User: What is the target?

Reply: It is a phosphotyrosine protein phosphatase I domain-containing protein from Helotiales fungi, possibly just one domain of it. Nothing here is measured in a lab: structures and outcomes alike come from a computer model.

User: Here are the sequences.

Target: MTTVLFFCTANVSVELIKEFVVESQKPEGTTNIWSLVRDPSQTEFDEGTVGPLDPVETGFLESSVDNLVKFMEGLPEEDETIVNDTLVILDGRSTRDKTVLIHHSVYEMPDDVEDGEWVDEKAIKSWKHWRVPFTSAAYLAMYLENNAYDFVKSWGFTAKKDNFVDQEGVLRLPTLPMKEFDMLDDDGWPA

Starting binder, a 93-residue helical minibinder: SKRELRDLKVKKEFGKQLARILGKITEEEEEELMKAIEEAEEEVKDDDSDEAILNWIKSIAKHVKEKVKSDKVKEMMKKLTVFLLPLYLILLN

Where does the binder sit?

Reply: Its helix 4 lies against the target's helical residues Met142, Tyr143 and Met178 and the loop at Glu28 and Gly29. Helices 3 and 4 meet the target's tail, from Met183 to Ala191, while helix 1 reaches target Asn146.

User: In the first round, does Leu54Glu/Leu85Asn/Ile90Arg strengthen predicted binding?

Reply: No, predicted binding gets weaker, and no reliable pose emerges. Leu54, in helix 3, only grazes target Met183. In helix 4, Leu85 rests on target Met178, Met183 and Pro190, and Ile90 on target Tyr143, Phe151 and Trp155. Polar replacements probably suit these greasy surfaces poorly, though no edit is isolated. The starting binder remains the parent sequence, the best so far and the base for further edits.

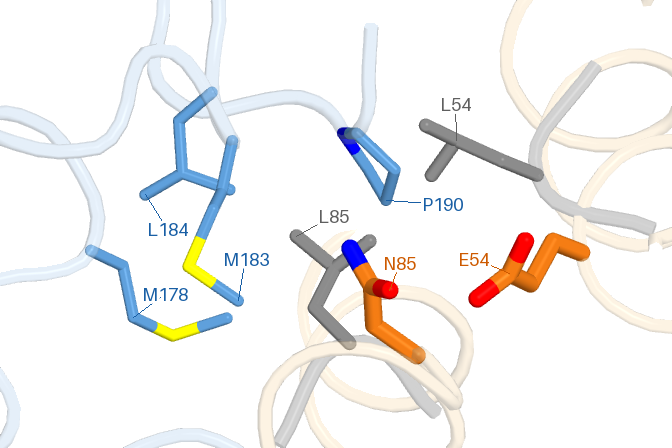
Leu85Asn and Leu54Glu, with old side chains gray, new ones orange, and target Met178, Met183, Leu184 and Pro190 blue. These views use one predicted model apiece and draw its polar contacts as dashes; the discussion ignores those that don't recur across predictions.

User: Is complex formation favoured or disfavoured by Glu13Lys/Phe83Tyr/Pro86Arg?

Reply: Strongly favoured, the model predicts. Position 13, in helix 1, trades a hydrogen bond to target Asn146 for a salt bridge with Glu145. Tyr83, in helix 4, keeps the contact with target Met142. Where Pro86 touches only target Met178, Arg86 also reaches Gly29, Tyr139 and Met142 and hydrogen-bonds to the backbone of Glu28 and Leu176. Removing proline may also steady the helix. The edits share the credit, and all enter the parent sequence.

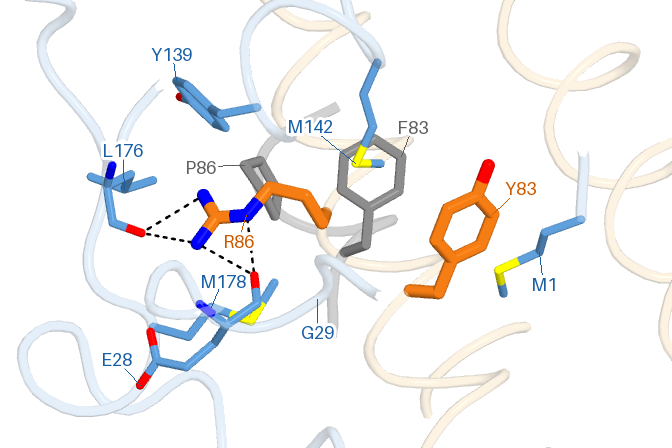
Pro86Arg and Phe83Tyr near target Glu28, Gly29, Tyr139, Met142, Leu176 and Met178.

User: Is the Arg86Phe variant predicted to bind more strongly?

Reply: No, it is predicted to bind far more weakly. Phenylalanine touches much the same target residues but cannot hydrogen-bond to the backbone of Glu28 and Leu176, suggesting that filling this space is not enough. Arg86 stays.

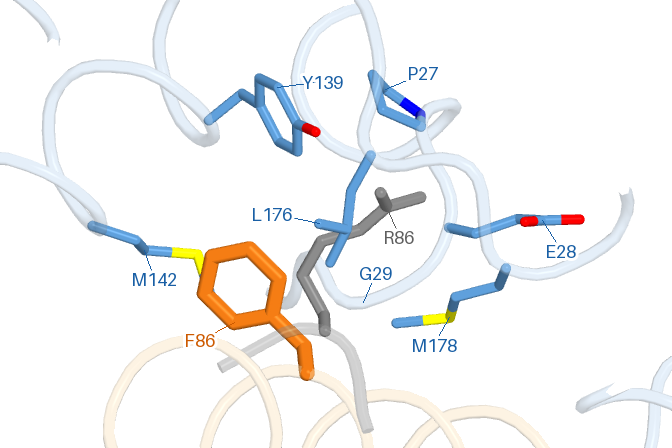
Arg86Phe among target Glu28, Gly29, Tyr139, Met142, Leu176 and Met178.

User: What's the binding outcome of Lys9Ile/Val82Glu/Tyr83Phe?

Reply: A large predicted reduction, with no dependable pose. Lys9, in helix 1, only brushes the target, and Tyr83 lies on target Met142. Val82, in helix 4, nestles against target Glu28, Met178 and Pro190, where a new acid might be repelled or partly buried. The cause is not isolated, and none is kept.

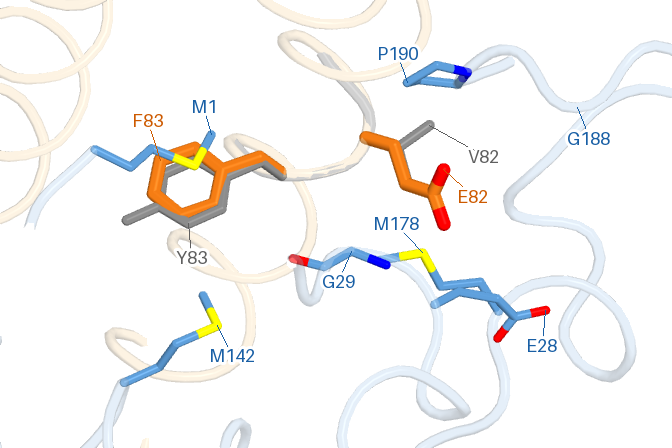
Val82Glu and Tyr83Phe, overlaid on the parent's pose, near target Glu28, Met142, Met178 and Pro190.

User: Does Leu89Val strengthen binding?

Reply: No, modelled binding gets much weaker. Leu89, late in helix 4, leans on target Met178 and Met183, whereas valine only skims Met183. It seems too short for this hydrophobic patch, so Leu89 stays.

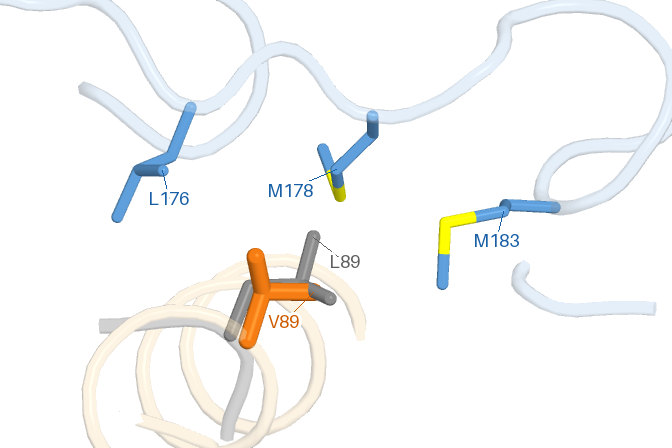
Leu89Val beside target Leu176, Met178 and Met183.

User: Is complex formation favoured or disfavoured by Leu89Lys?

Reply: Heavily disfavoured in the prediction. Lysine leaves both target methionines and just grazes Phe181, while binder Arg86 loses its hydrogen bond to target Leu176. The position apparently needs hydrophobicity as well as reach. The parent sequence stands.

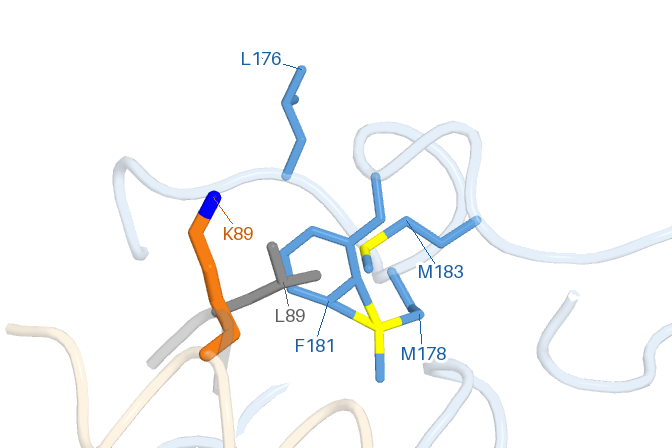
Leu89Lys near target Leu176, Met178, Phe181 and Met183.

User: Is the Ala61Ile/Lys65Asn/Tyr83Arg variant expected to bind more strongly?

Reply: No, far more weakly, and the model cannot place it with confidence. In helix 3, Ala61 sits against target Pro190, and Lys65 forms salt bridges with target Asp185 and Asp187. Isoleucine could crowd the proline, asparagine lacks the charge, and Arg83 replaces a ring beside target Met142. Any could be responsible, and all are dropped.

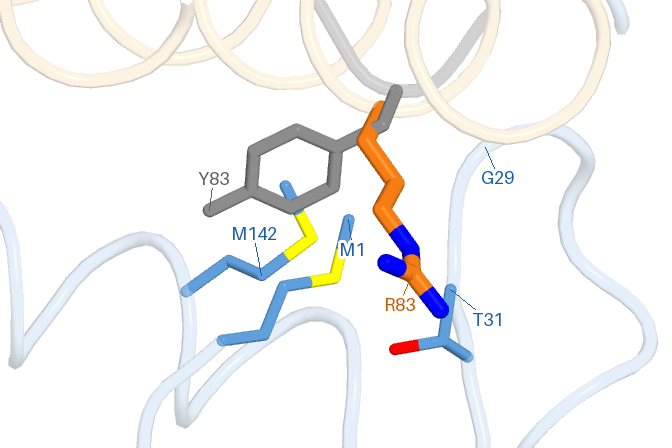
Tyr83Arg, overlaid on the parent's pose, near target Met1, Gly29, Thr31 and Met142.

User: What's the binding outcome of Thr81Val?

Reply: A predicted reduction. Thr81, in helix 4, touches target Pro190; the similarly shaped valine keeps that contact and adds Trp189. The contacts do not explain the decline. Thr81 stays.

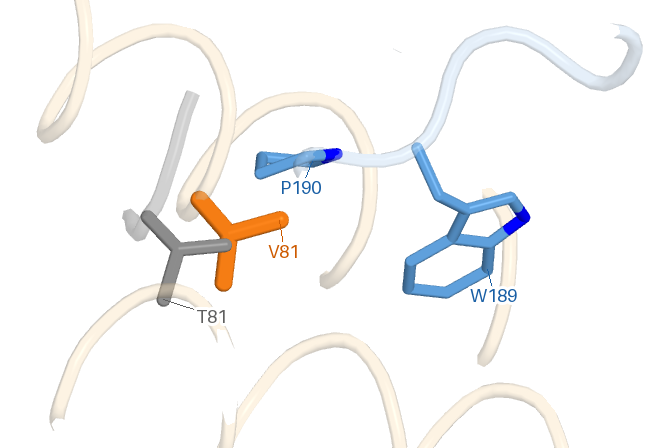
Thr81Val beside target Trp189 and Pro190.

User: Does Tyr83Lys/Ile90Leu/Asn93Gln strengthen binding?

Reply: No, predicted binding falls sharply, leaving no trustworthy pose. In the parent sequence, Tyr83 and Ile90 both meet target Met142, Ile90 also meets Tyr143, and the terminal Asn93 touches Phe151. Losing the ring at 83 or reshaping 90 might spoil that fit, but the effects cannot be separated. None carries forward.

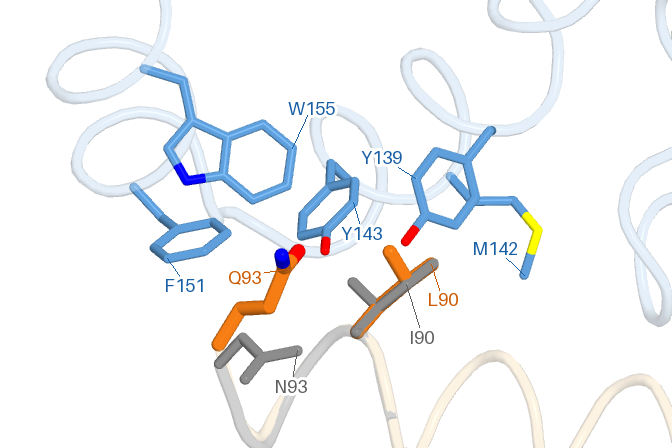
Ile90Leu and Asn93Gln, overlaid on the parent's pose, near target Met142, Tyr143 and Phe151.

User: Is complex formation favoured or disfavoured by Lys78Ile?

Reply: Strongly favoured, by prediction. Lys78, in helix 4, hydrogen-bonds to the backbone of target Asp187 and touches Gly188 and Trp189. Isoleucine keeps only the Trp189 contact, but binder Ala61 and Met77 now also close around that tryptophan. A snugger hydrophobic seat for the ring plausibly outweighs the lost bond. Ile78 joins the parent sequence.

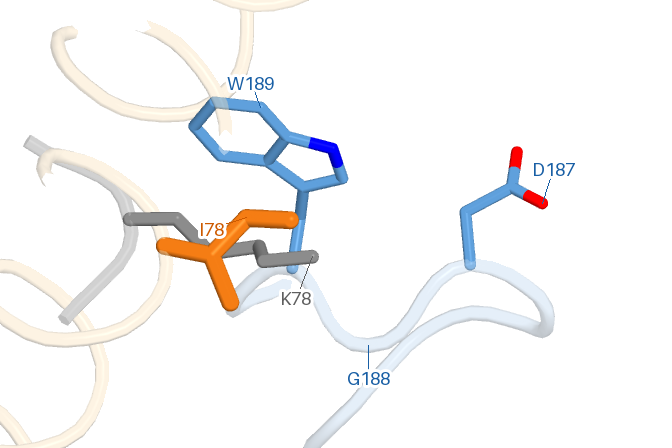
Lys78Ile beside target Asp187, Gly188 and Trp189.

User: Is the Lys58Arg/Lys65Met/Leu91Ala variant predicted to bind more strongly?

Reply: No, it is predicted to bind much more weakly, without a credible pose. Lys58, in helix 3, touches target Ala191, and Leu91, in helix 4, touches target Asn146. Alanine shortens that reach, and methionine cannot replace Lys65's salt bridges. The blame cannot be assigned, and the parent sequence holds.

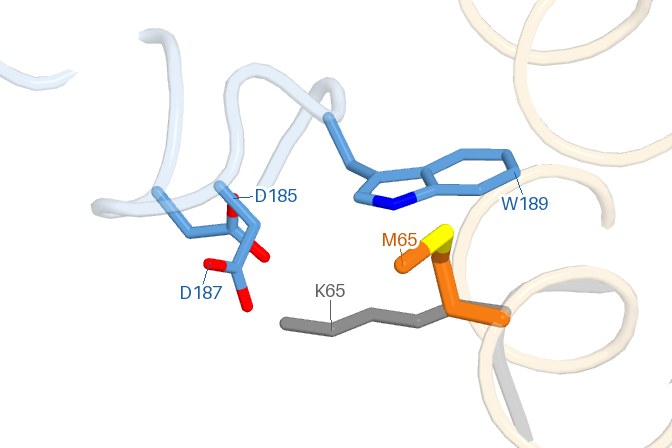
Lys65Met, overlaid on the parent's pose, near target Asp185, Asp187 and Trp189.

User: What's the binding outcome of Lys65Leu?

Reply: A steep predicted reduction, again with an uncertain pose. Leucine might suit target Trp189, which Lys65 also touches, but it cannot pair with Asp185 and Asp187. This single edit suggests the charge matters, consistent with the variants carrying asparagine or methionine here. Lys65 stays.

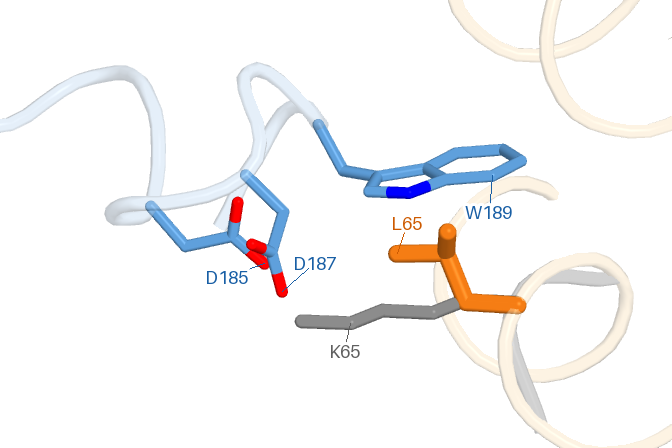
Lys65Leu, overlaid on the parent's pose, near target Asp185, Asp187 and Trp189.

User: Does Lys13Ile/Tyr83Phe/Asn93Lys strengthen binding?

Reply: No, computed binding is far weaker, and the binder shifts. Ile13 touches target Asn146 instead of pairing with Glu145, Phe83 exchanges target Met1 for Tyr143 while keeping Met142, and Lys93 finds no lasting partner. Binder Arg20 switches from target Glu47 to Glu145. The rearrangement cannot be traced to one edit, and none is retained.

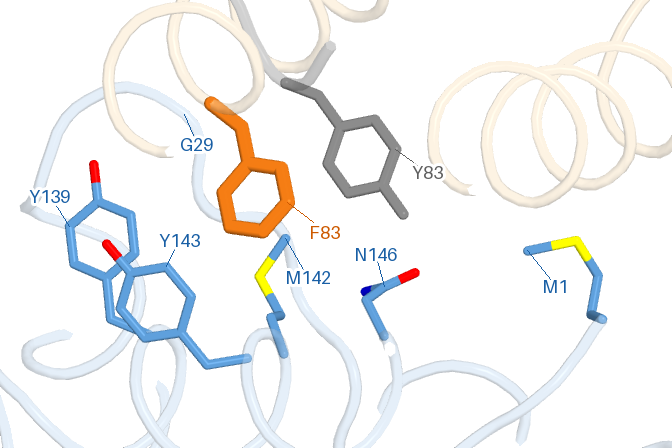
Tyr83Phe near target Met1, Met142, Tyr143 and Asn146.

User: Is complex formation favoured or disfavoured by Arg86Asp?

Reply: It is predicted to be strongly disfavoured, with no convincing pose. In the current parent sequence, Arg86 adds a salt bridge with target Glu28 to its backbone hydrogen bonds. Aspartate is short, cannot donate those bonds and probably repels Glu28. Arg86 remains.

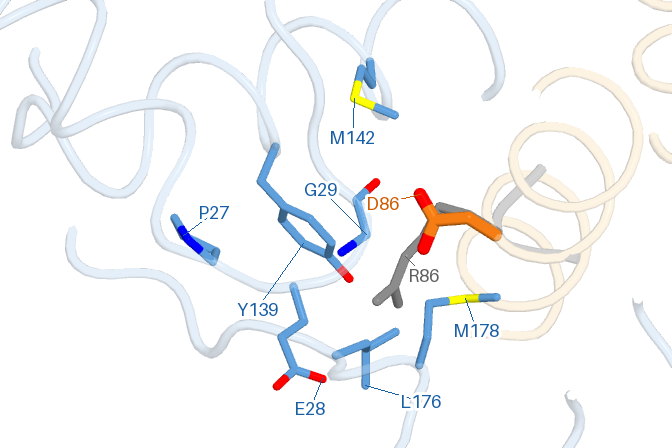
Arg86Asp near target Glu28, Gly29, Tyr139, Met142, Leu176 and Met178.

User: Is the Leu85Val variant predicted to bind more strongly?

Reply: No, the prediction is much weaker binding. Valine keeps target Pro190 but swaps Met178 for Met183. Binder Ala61 also loses target Trp189, and binder Leu89 loses target Leu176, so the shorter side chain seems to loosen the surrounding fit. Leu85 stays.

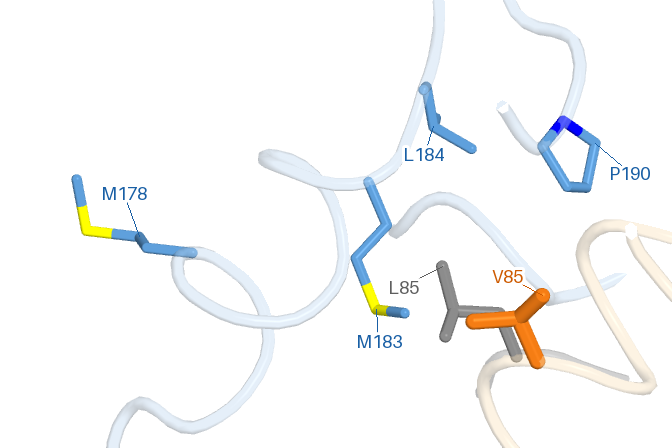
Leu85Val among target Met178, Met183, Leu184 and Pro190.

User: What's the binding outcome of Gln17Leu/Ile57Met/Leu87Met?

Reply: A large modelled reduction. Position 17, in helix 1, slackens against target Met1; 57, in helix 3, leaves target Pro190; and 87, in helix 4, nearly loses target Met142 and Asn146. Binder Arg20's salt bridge to target Glu47 also goes. Several small losses may add up, and the edits are discarded.

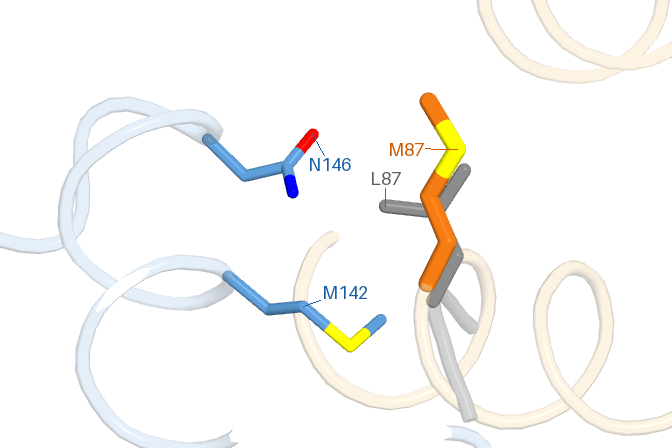
Leu87Met beside target Met142 and Asn146.

User: Which design is best overall?

Reply: The one carrying Glu13Lys/Lys78Ile/Phe83Tyr/Pro86Arg. It is predicted to bind far better than the start, with a confidently modelled interface.

Final sequence: SKRELRDLKVKKKFGKQLARILGKITEEEEEELMKAIEEAEEEVKDDDSDEAILNWIKSIAKHVKEKVKSDKVKEMMIKLTVYLLRLYLILLN

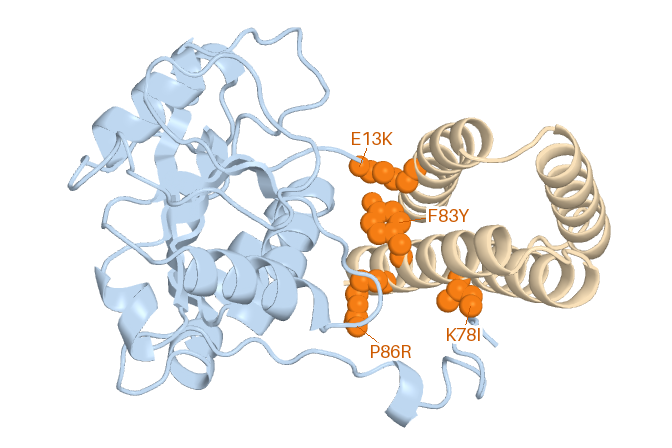
The final complex, target pale blue and binder pale orange, with side chains that differ from the start as orange spheres.

User: What does this target want from a binder?

Reply: The predictions favour a hydrophobic face on helices 3 and 4 with well-placed positive charges. Single edits support arginine at 86 for the target's Glu28 and Leu176 backbone, lysine at 65 for its Asp185 and Asp187, isoleucine at 78 against its Trp189, and leucines at 85 and 89 for its patch around Met178 and Met183. Lys13, Val82, Tyr83 and Ile90 also line the interface, but their evidence comes only from combined edits.

The predictions argue against an aromatic or acid at 86, an uncharged residue at 65, shortening either leucine, or a charge at 89. Extra hydrophobic contact is not automatically favoured either: threonine is preferred to valine at 81.